The target is a thioesterase from Sneathiella.

Target sequence: MNNIPDGFTKSPRRSPLTDPWEPIYVKMAEAGGILAIEVREAHCNGRGFAHGGMIAALSDNTMGMSLVLKARKKFENDKLSAVTLSMTTDYVDSAQICDWLEFRANVLKVGRSIGFTEMKVVAIRDGEERLIARANASFKLV

Starting minibinder sequence: SKEEEEEAIADQLRLFIALMSDSPDGGEQAEMLRKMLKSVKKNKDIYDKAKALLERIKEEANQ

Structure prediction before any mutation:
């Protein structure tokens, strides 16, 4: 993919875990933030498919980011952060090099101390969406 | 509407604040954006600066 889809920017977040996976893109959506990558070899297992652990890590990031956004706005506290308590990921299909992967989170509930999220990972190729994974998680707000 | 545009800009600021806060070198930039967020709905100059900043970030992603 030579151009990124409309609305995405490079994510300014850096971390030791995800730096090898750059560039990582982000877009604001109504349900929360969307992270995205174009699948490259650095994202893949030894068989050339997007690695389940990489998918889980970016799913955790997307759900946590989306929860923090809603919690900070709800409680008017720009310092809130989230620590993952539990996460379940179900892998439905595989993604491969050159797929555009979008990690799309939905915040289910923002409690005082615990938030709940769900999400799906979709691959986009030739304008068609294919479901790759789905996840749900709970987080402690700190 | 004007309120919808202001809220959209505020939401984009919130997104970047969250992303920069988690980055090792992002704390100073996040604090600058927090100050901008506090005034974006009530100060036109800050609103215009926030829009310009977000537009620049979008343009850089396409380079």
């Amino acid at each position: 993919m030579n151009n990124i889809p409309d609305g995405f920017t490079k994510s300014p977040r850096r971390s030791p875990l995800t730096d090898p996976w750059e560039p990582i893109y982000v877009k604001m959506a109504e349900a929360g933030g969307i992270l995205a990558i174009e699948v490259r070899e650095a994202h893949c297992n030894g068989r050339g498919f997007a690695h389940g652990g990489m998918i889980a890590a970016l799913s955790d990031n997307t759900m946590g980011m989306s929860l923090v956004l809603k919690a900070r706005k709800k409680f008017e506290n720009d310092k809130l952060s989230a620590v993952t308590l539990s996460m379940t990921t179900d892998y439905v299909d595989s993604a491969q090099i050159c797929d555009w992967l979008e990690f799309r989170a939905n915040v289910l509930k923002v409690g005082r101390s615990i938030g709940f999220t769900e999400m799906k990972v979709v691959a986009i190729r030739d304008g068609e969406e294919r479901l790759i994974a789905r996840a749900n998680a709970s987080f402690k707000l700190v | 509407s004007k309120e919808e545009e202001e809220e959209a800009i505020a939401d984009q600021l919130r997104l970047f604040i969250a992303l920069m806060s988690d980055s090792p070198d992002g704390g100073e930039q996040a604090e600058m954006l927090r100050k901008m967020l506090k005034s974006v709905k009530k100060n036109k100059d800050i609103y215009d600066k926030a829009k310009a900043l977000l537009e620049r970030i979008k343009e850089e992603a396409n380079q």

All structures here are modelled, and every effect on binding is a prediction rather than a measurement.

Leu15, in the binder's first helix, rests against target Val26, Met28, Met65 and Leu69. Does p.Leu15Met make a better binder than the starting design?

Result: No, it is predicted to be far poorer, and no reliable bound arrangement emerges. Flexible methionine may be unable to anchor this hydrophobic patch without more support.

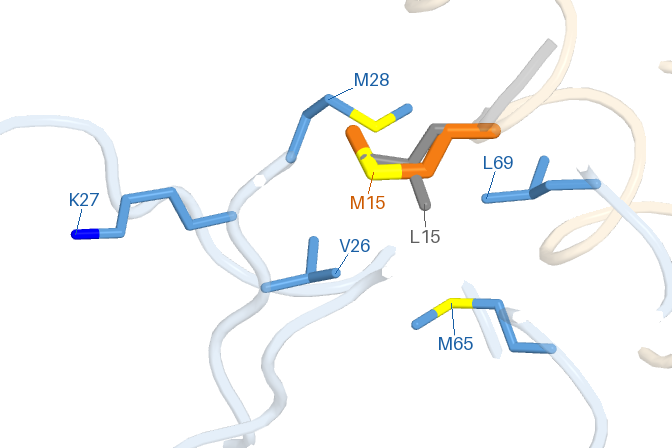
p.Leu15Met near target Val26, Met28, Met65 and Leu69, with the old side chain gray, the new one orange and target residues blue. Here and below, any dashes link polar atoms that lie close in one sampled model; some don't hold up in repeat predictions, and the text doesn't count them.

A turn beyond Leu15, binder Ala18 only grazes target Val68, Leu69 and Arg72. Does p.Leu15Met/p.Ala18Leu improve the fit?

Result: Yes, predicted binding improves. Leu18 packs against target Met65, Val68 and Leu69, while Met15 keeps Val26, Met28 and Leu69. Since Met15 fared badly alone, Leu18 makes the difference, probably by covering nonpolar surface that alanine cannot reach. Both substitutions carry forward.

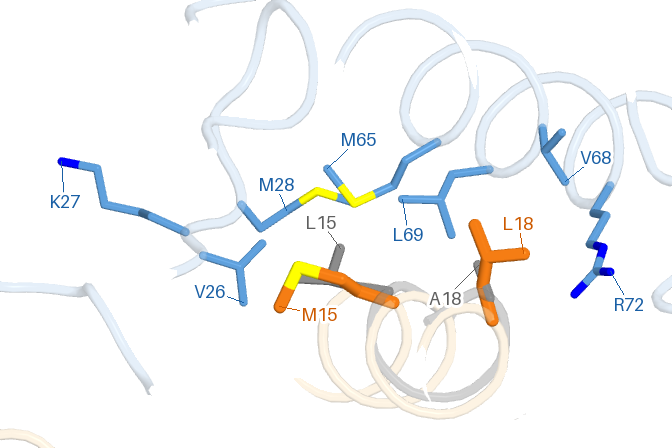
p.Leu15Met/p.Ala18Leu near target Val26, Met28, Met65, Val68 and Leu69.

Beside the new Leu18, binder Leu19 lies on target Pro12, Arg13, Val26 and Met65. Should p.Leu18Tyr/p.Leu19Gly be avoided?

Result: Yes, predicted binding drops. Tyr18 keeps leucine's partners and adds target Arg13, but Gly19 hardly reaches the target. Glycine may leave a gap and loosen the helix, though this trial cannot apportion blame.

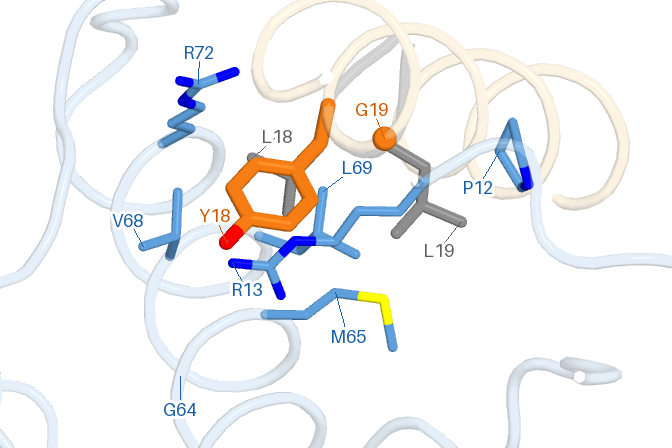
p.Leu18Tyr/p.Leu19Gly near target Pro12, Arg13, Met65, Val68 and Leu69.

In the loop after the first helix, binder Ser23 hydrogen-bonds to the backbone of target Pro12 and Arg14. Does p.Ser23Ala beat the best design so far?

Result: Yes, it is the better binder in the model and is kept. Ala23 sits against target Pro12. Backbone hydrogen bonds appear between binder Asp22 and target Arg14, and binder Asn62 bonds to the backbone of target Phe8 and Lys10. The small methyl group may let the binder settle better along this target loop.

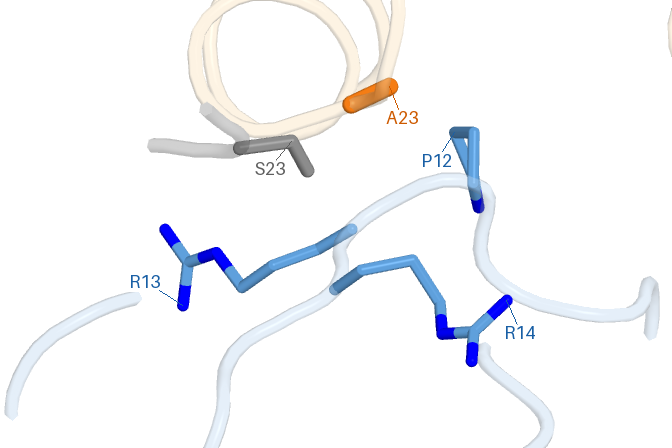
p.Ser23Ala near target Pro12, Arg13 and Arg14.

Gln12, in the binder's first helix, has no lasting target contact. Does p.Gln12Glu improve complementarity?

Result: No, predicted binding is about unchanged. Glu12 merely brushes target Met28, which offers its charge no partner.

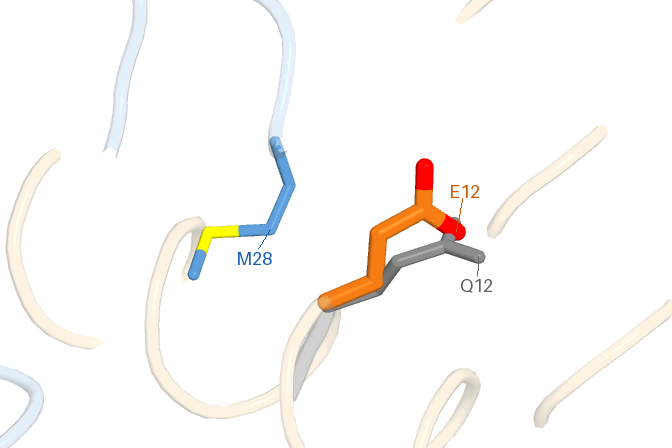
p.Gln12Glu near target Met28.

Binder Glu7, early in the first helix, forms a salt bridge with target Lys73, and Leu19 touches target Pro12, Arg13 and Val26. In the third helix, Ala61 skims target Thr9 and Lys10. Should p.Glu7Gln/p.Leu19Phe/p.Ala61Lys be avoided?

Result: Yes, predicted binding falls sharply. Gln7 loses the salt bridge, although Phe19 adds target Met65 and Lys61 reaches Pro12. Removing an acid and adding a base may suit this positively charged surface poorly, but no substitution is isolated.

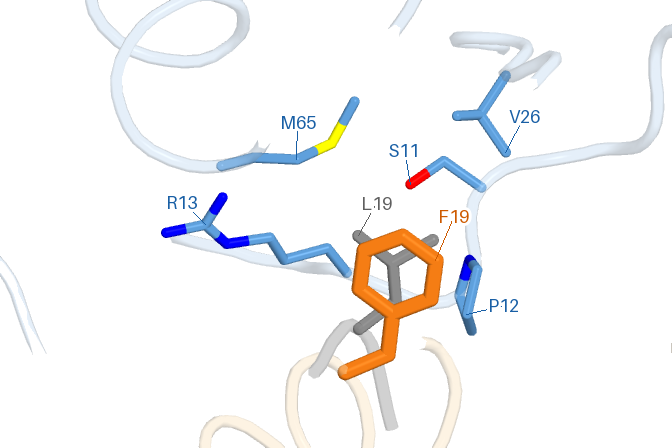
p.Leu19Phe near target Pro12, Arg13, Val26 and Met65.

Binder Phe16, in the first helix, touches target Pro12, and Lys58, in the third, touches Thr9. Does p.Phe16Leu/p.Lys58Arg make a better binder?

Result: No, it is predicted to be on par with the best design so far. Leu16 turns to target Met28, while Arg58 just grazes Gly7. Contacts seem to be traded without net gain.

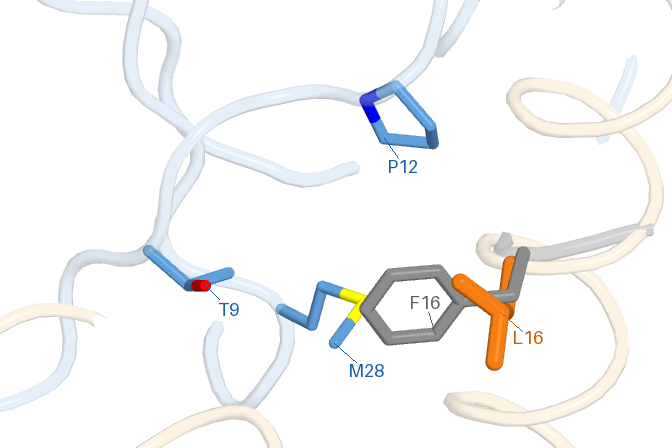
p.Phe16Leu near target Thr9, Pro12 and Met28.

Binder Asp22, ending the first helix, forms a salt bridge with target Arg13 and a backbone hydrogen bond with Arg14. In the third helix, Asp45 has no steady partner and Lys58 touches target Thr9. Does p.Asp22Gln/p.Asp45Asn/p.Lys58Arg improve the fit?

Result: No, modelled binding stays about level. Gln22 hydrogen-bonds to target Arg13 and retains the backbone bond, suggesting that a neutral amide can stand in for the acid. Asn45 stays clear of the target, and Arg58 meets Gly7 and Thr9.

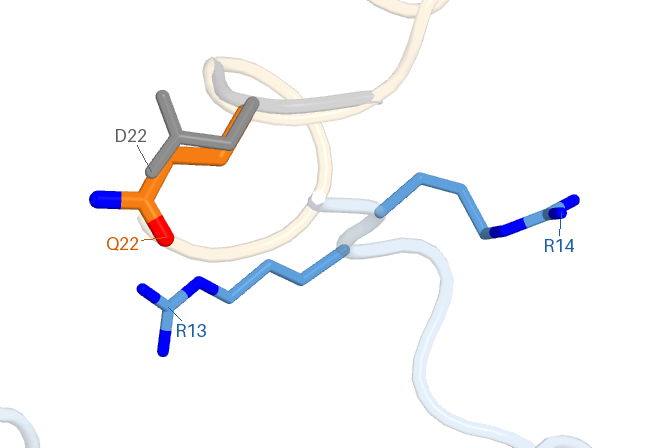
p.Asp22Gln near target Arg13 and Arg14.

Binder Glu7 pairs with target Lys73. Should p.Glu7Tyr be avoided?

Result: Yes, the predicted loss is large. Tyr7 finds no stable contact. Like Gln7 earlier, it lacks a negative charge, so the salt bridge probably matters.

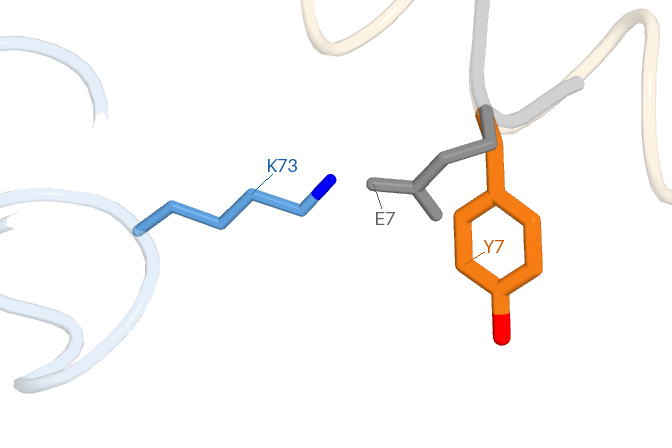
p.Glu7Tyr near target Lys73.

Binder Gln12 has no steady partner, Asp22 engages target Arg13 and Arg14, and Ala61 skims Thr9 and Lys10. Does p.Gln12Glu/p.Asp22Gln/p.Ala61Leu outdo the best design so far?

Result: Yes, it is predicted to bind better, and all three carry forward. Glu12 remains free, Gln22 hydrogen-bonds to target Arg13, and Leu61 packs against Thr9 and Pro12. The first two appeared in neutral trials, so leucine's longer nonpolar reach is a plausible cause, though it is not tested alone.

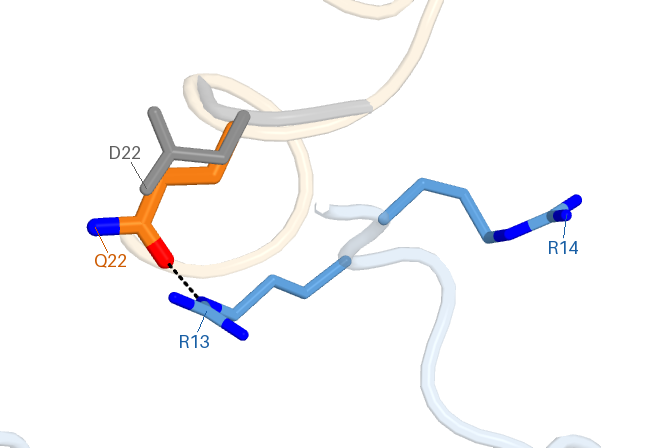
p.Asp22Gln near target Arg13 and Arg14.

Binder Phe16 now only brushes target Thr9 and Pro12, Ala23 rests on Pro12, and Leu61 covers both. Does p.Phe16Thr/p.Ala23Val/p.Leu61Gly improve complementarity?

Result: No, predicted binding worsens greatly. Thr16 loses touch, Val23 shifts to target Arg13, and Gly61 barely reaches Lys10. Binder Gln22 also loses its backbone bond to target Arg14. Together, the substitutions probably undo the fit around target Pro12.

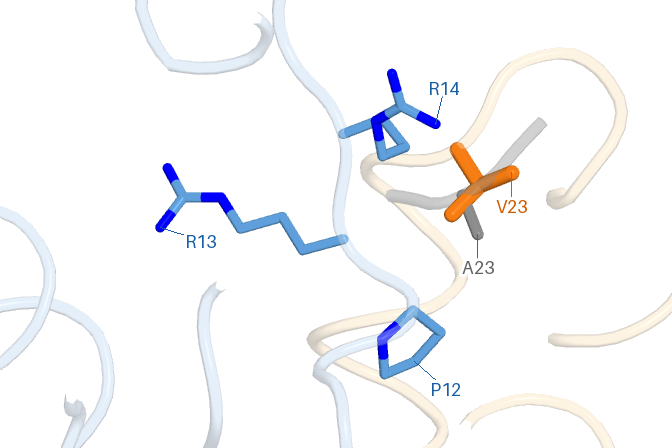
p.Ala23Val near target Pro12, Arg13 and Arg14.

Binder Leu18 covers target Met65, Val68 and Leu69, and Leu19 covers Pro12, Arg13 and Val26. In the third helix, Asn62 touches target Thr9 and bonds to the Lys10 backbone. Should p.Leu18Gln/p.Leu19Trp/p.Asn62Val be avoided?

Result: Yes, predicted binding drops steeply, with no dependable placement on the target. Polar glutamine on a hydrophobic patch, bulky tryptophan and the loss of asparagine's amide could each contribute.

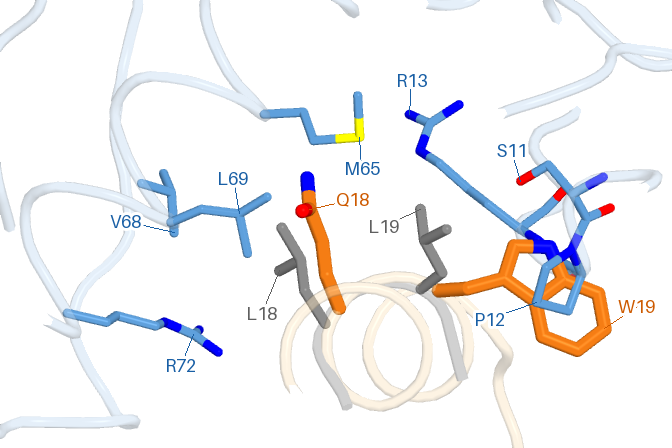
p.Leu18Gln/p.Leu19Trp, laid onto the earlier design's pose, near target Pro12, Arg13, Met65, Val68 and Leu69.

Leu33, in the binder's second helix, makes no steady target contact, while Lys58 touches target Thr9. Does p.Leu33Val/p.Lys58Arg make a better binder?

Result: No, it is predicted to be poorer. Val33 remains off the interface, Arg58 only grazes target Thr9, and binder Met15 loses contact with target Lys27. These small shifts do not clearly explain the decline.

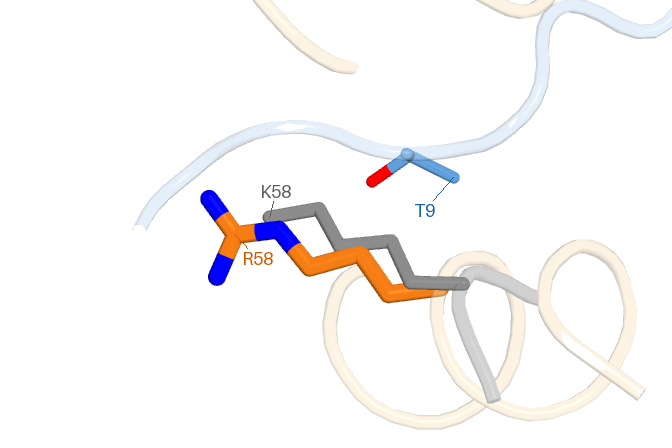
p.Lys58Arg near target Thr9.

Binder Leu18 sits on target Met65, Val68 and Leu69. Arg34, in the second helix, lies near the similarly charged target Arg72, and terminal Gln63 brushes Lys10. Does p.Leu18Asp/p.Arg34Asn/p.Gln63Ile improve the fit?

Result: No, predicted binding worsens. Asp18 forms a salt bridge with target Arg72, Asn34 hydrogen-bonds to Asp78, and the Ile63 backbone bonds to Lys10. These polar gains probably cannot repay the loss of leucine's hydrophobic packing.

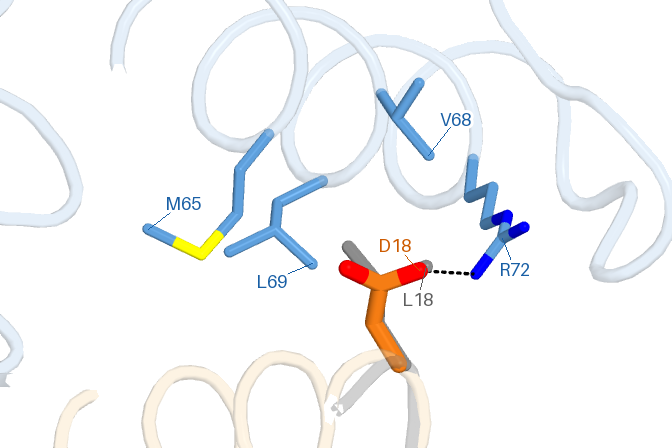
p.Leu18Asp near target Met65, Val68, Leu69 and Arg72.

Binder Lys58 rests against target Thr9. Should p.Lys58Arg on its own be avoided?

Result: Not necessarily, as it is predicted to be neutral. Arg58 keeps that contact, so either long, basic side chain seems to serve.

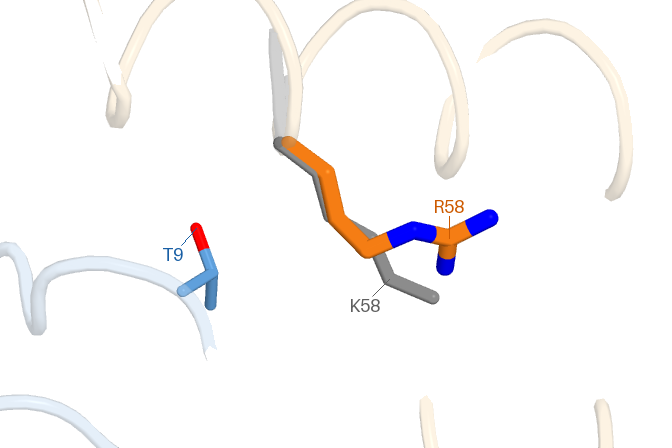
p.Lys58Arg near target Thr9.

Lys51, in the binder's third helix, has no steady target partner. Does p.Lys51Arg beat the best design so far?

Result: No, the two are on par in the model. Arg51 preserves the charge and also stays off the interface.

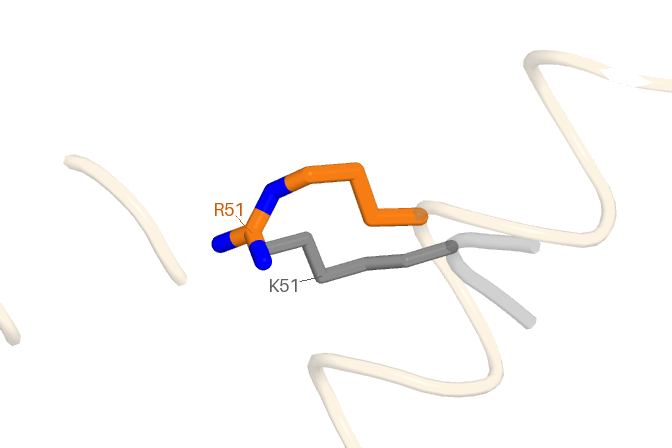
p.Lys51Arg, with no target residue close enough to draw.

Lys35, in the binder's second helix, has no lasting target contact. Does p.Lys35Ser improve complementarity?

Result: No, predicted binding is essentially unchanged. Ser35 also stays clear of the target, where its size and charge apparently matter little.

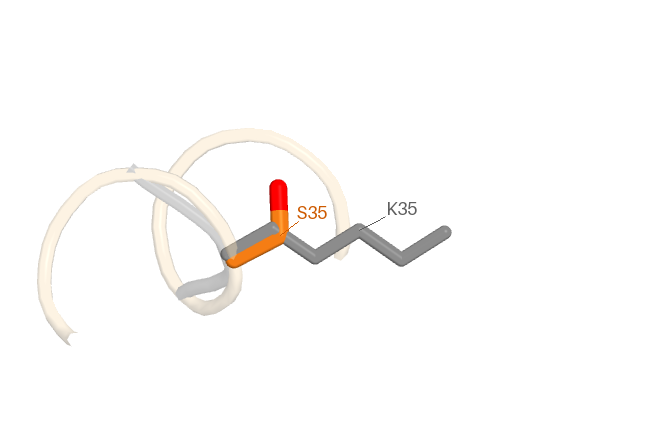
p.Lys35Ser, with no target residue close enough to draw.

Binder Leu33 lies outside the interface. Should p.Leu33Val on its own be avoided?

Result: Yes, predicted binding falls heavily, which also implicates it in the earlier decline alongside p.Lys58Arg. Val33 makes no steady target contact, so the effect is probably indirect. Valine is shorter and less suited to helices, and may disturb the binder's own packing.

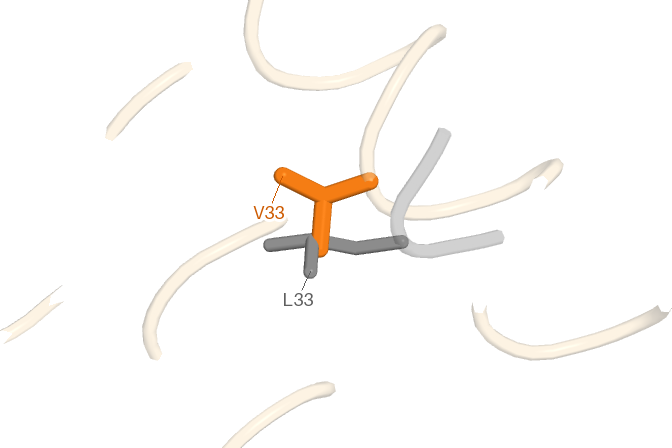
p.Leu33Val, with no target residue close enough to draw.

The best design overall carries p.Gln12Glu/p.Leu15Met/p.Ala18Leu/p.Asp22Gln/p.Ser23Ala/p.Ala61Leu. It is predicted to bind far better than the starting design, with a confidently modelled interface.

Final sequence: SKEEEEEAIADELRMFILLMSQAPDGGEQAEMLRKMLKSVKKNKDIYDKAKALLERIKEELNQ

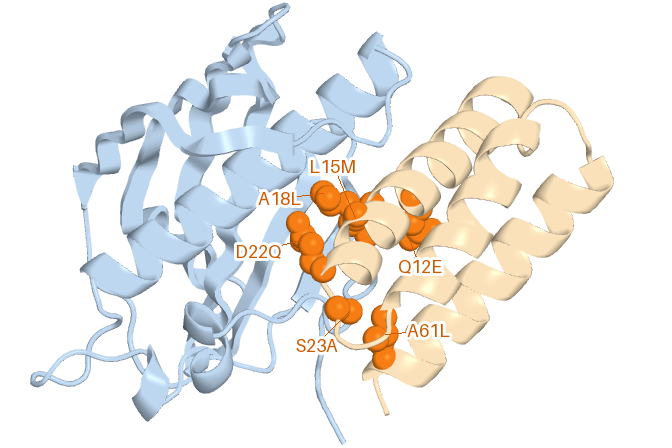
The final complex, with the target pale blue, the binder pale orange and side chains that differ from the start as orange spheres.

The predictions favor a hydrophobic face on the binder's first helix: Leu18 against target Met65, Val68 and Leu69, Leu19 against Pro12, Arg13 and Val26, and Met15, provided Leu18 accompanies it, against Val26, Lys27, Met28 and Leu69. They favor an acid at binder position 7, which joins Asp11 in pairing with target Lys73. Along the target loop from Thr9 to Arg14, they favor small Ala23, a hydrogen-bonding side chain at binder position 22 and probably nonpolar Leu61, with Asn62 bonding to the target backbone.

The tested substitutions at binder positions 12, 35, 51 and 58 matter little. The predictions disfavor removing the charge at position 7 and, less certainly because other substitutions came along, polar residues at 18 or glycine at 19 or 61. They also favor keeping Leu33, even though it has no steady contact with the target.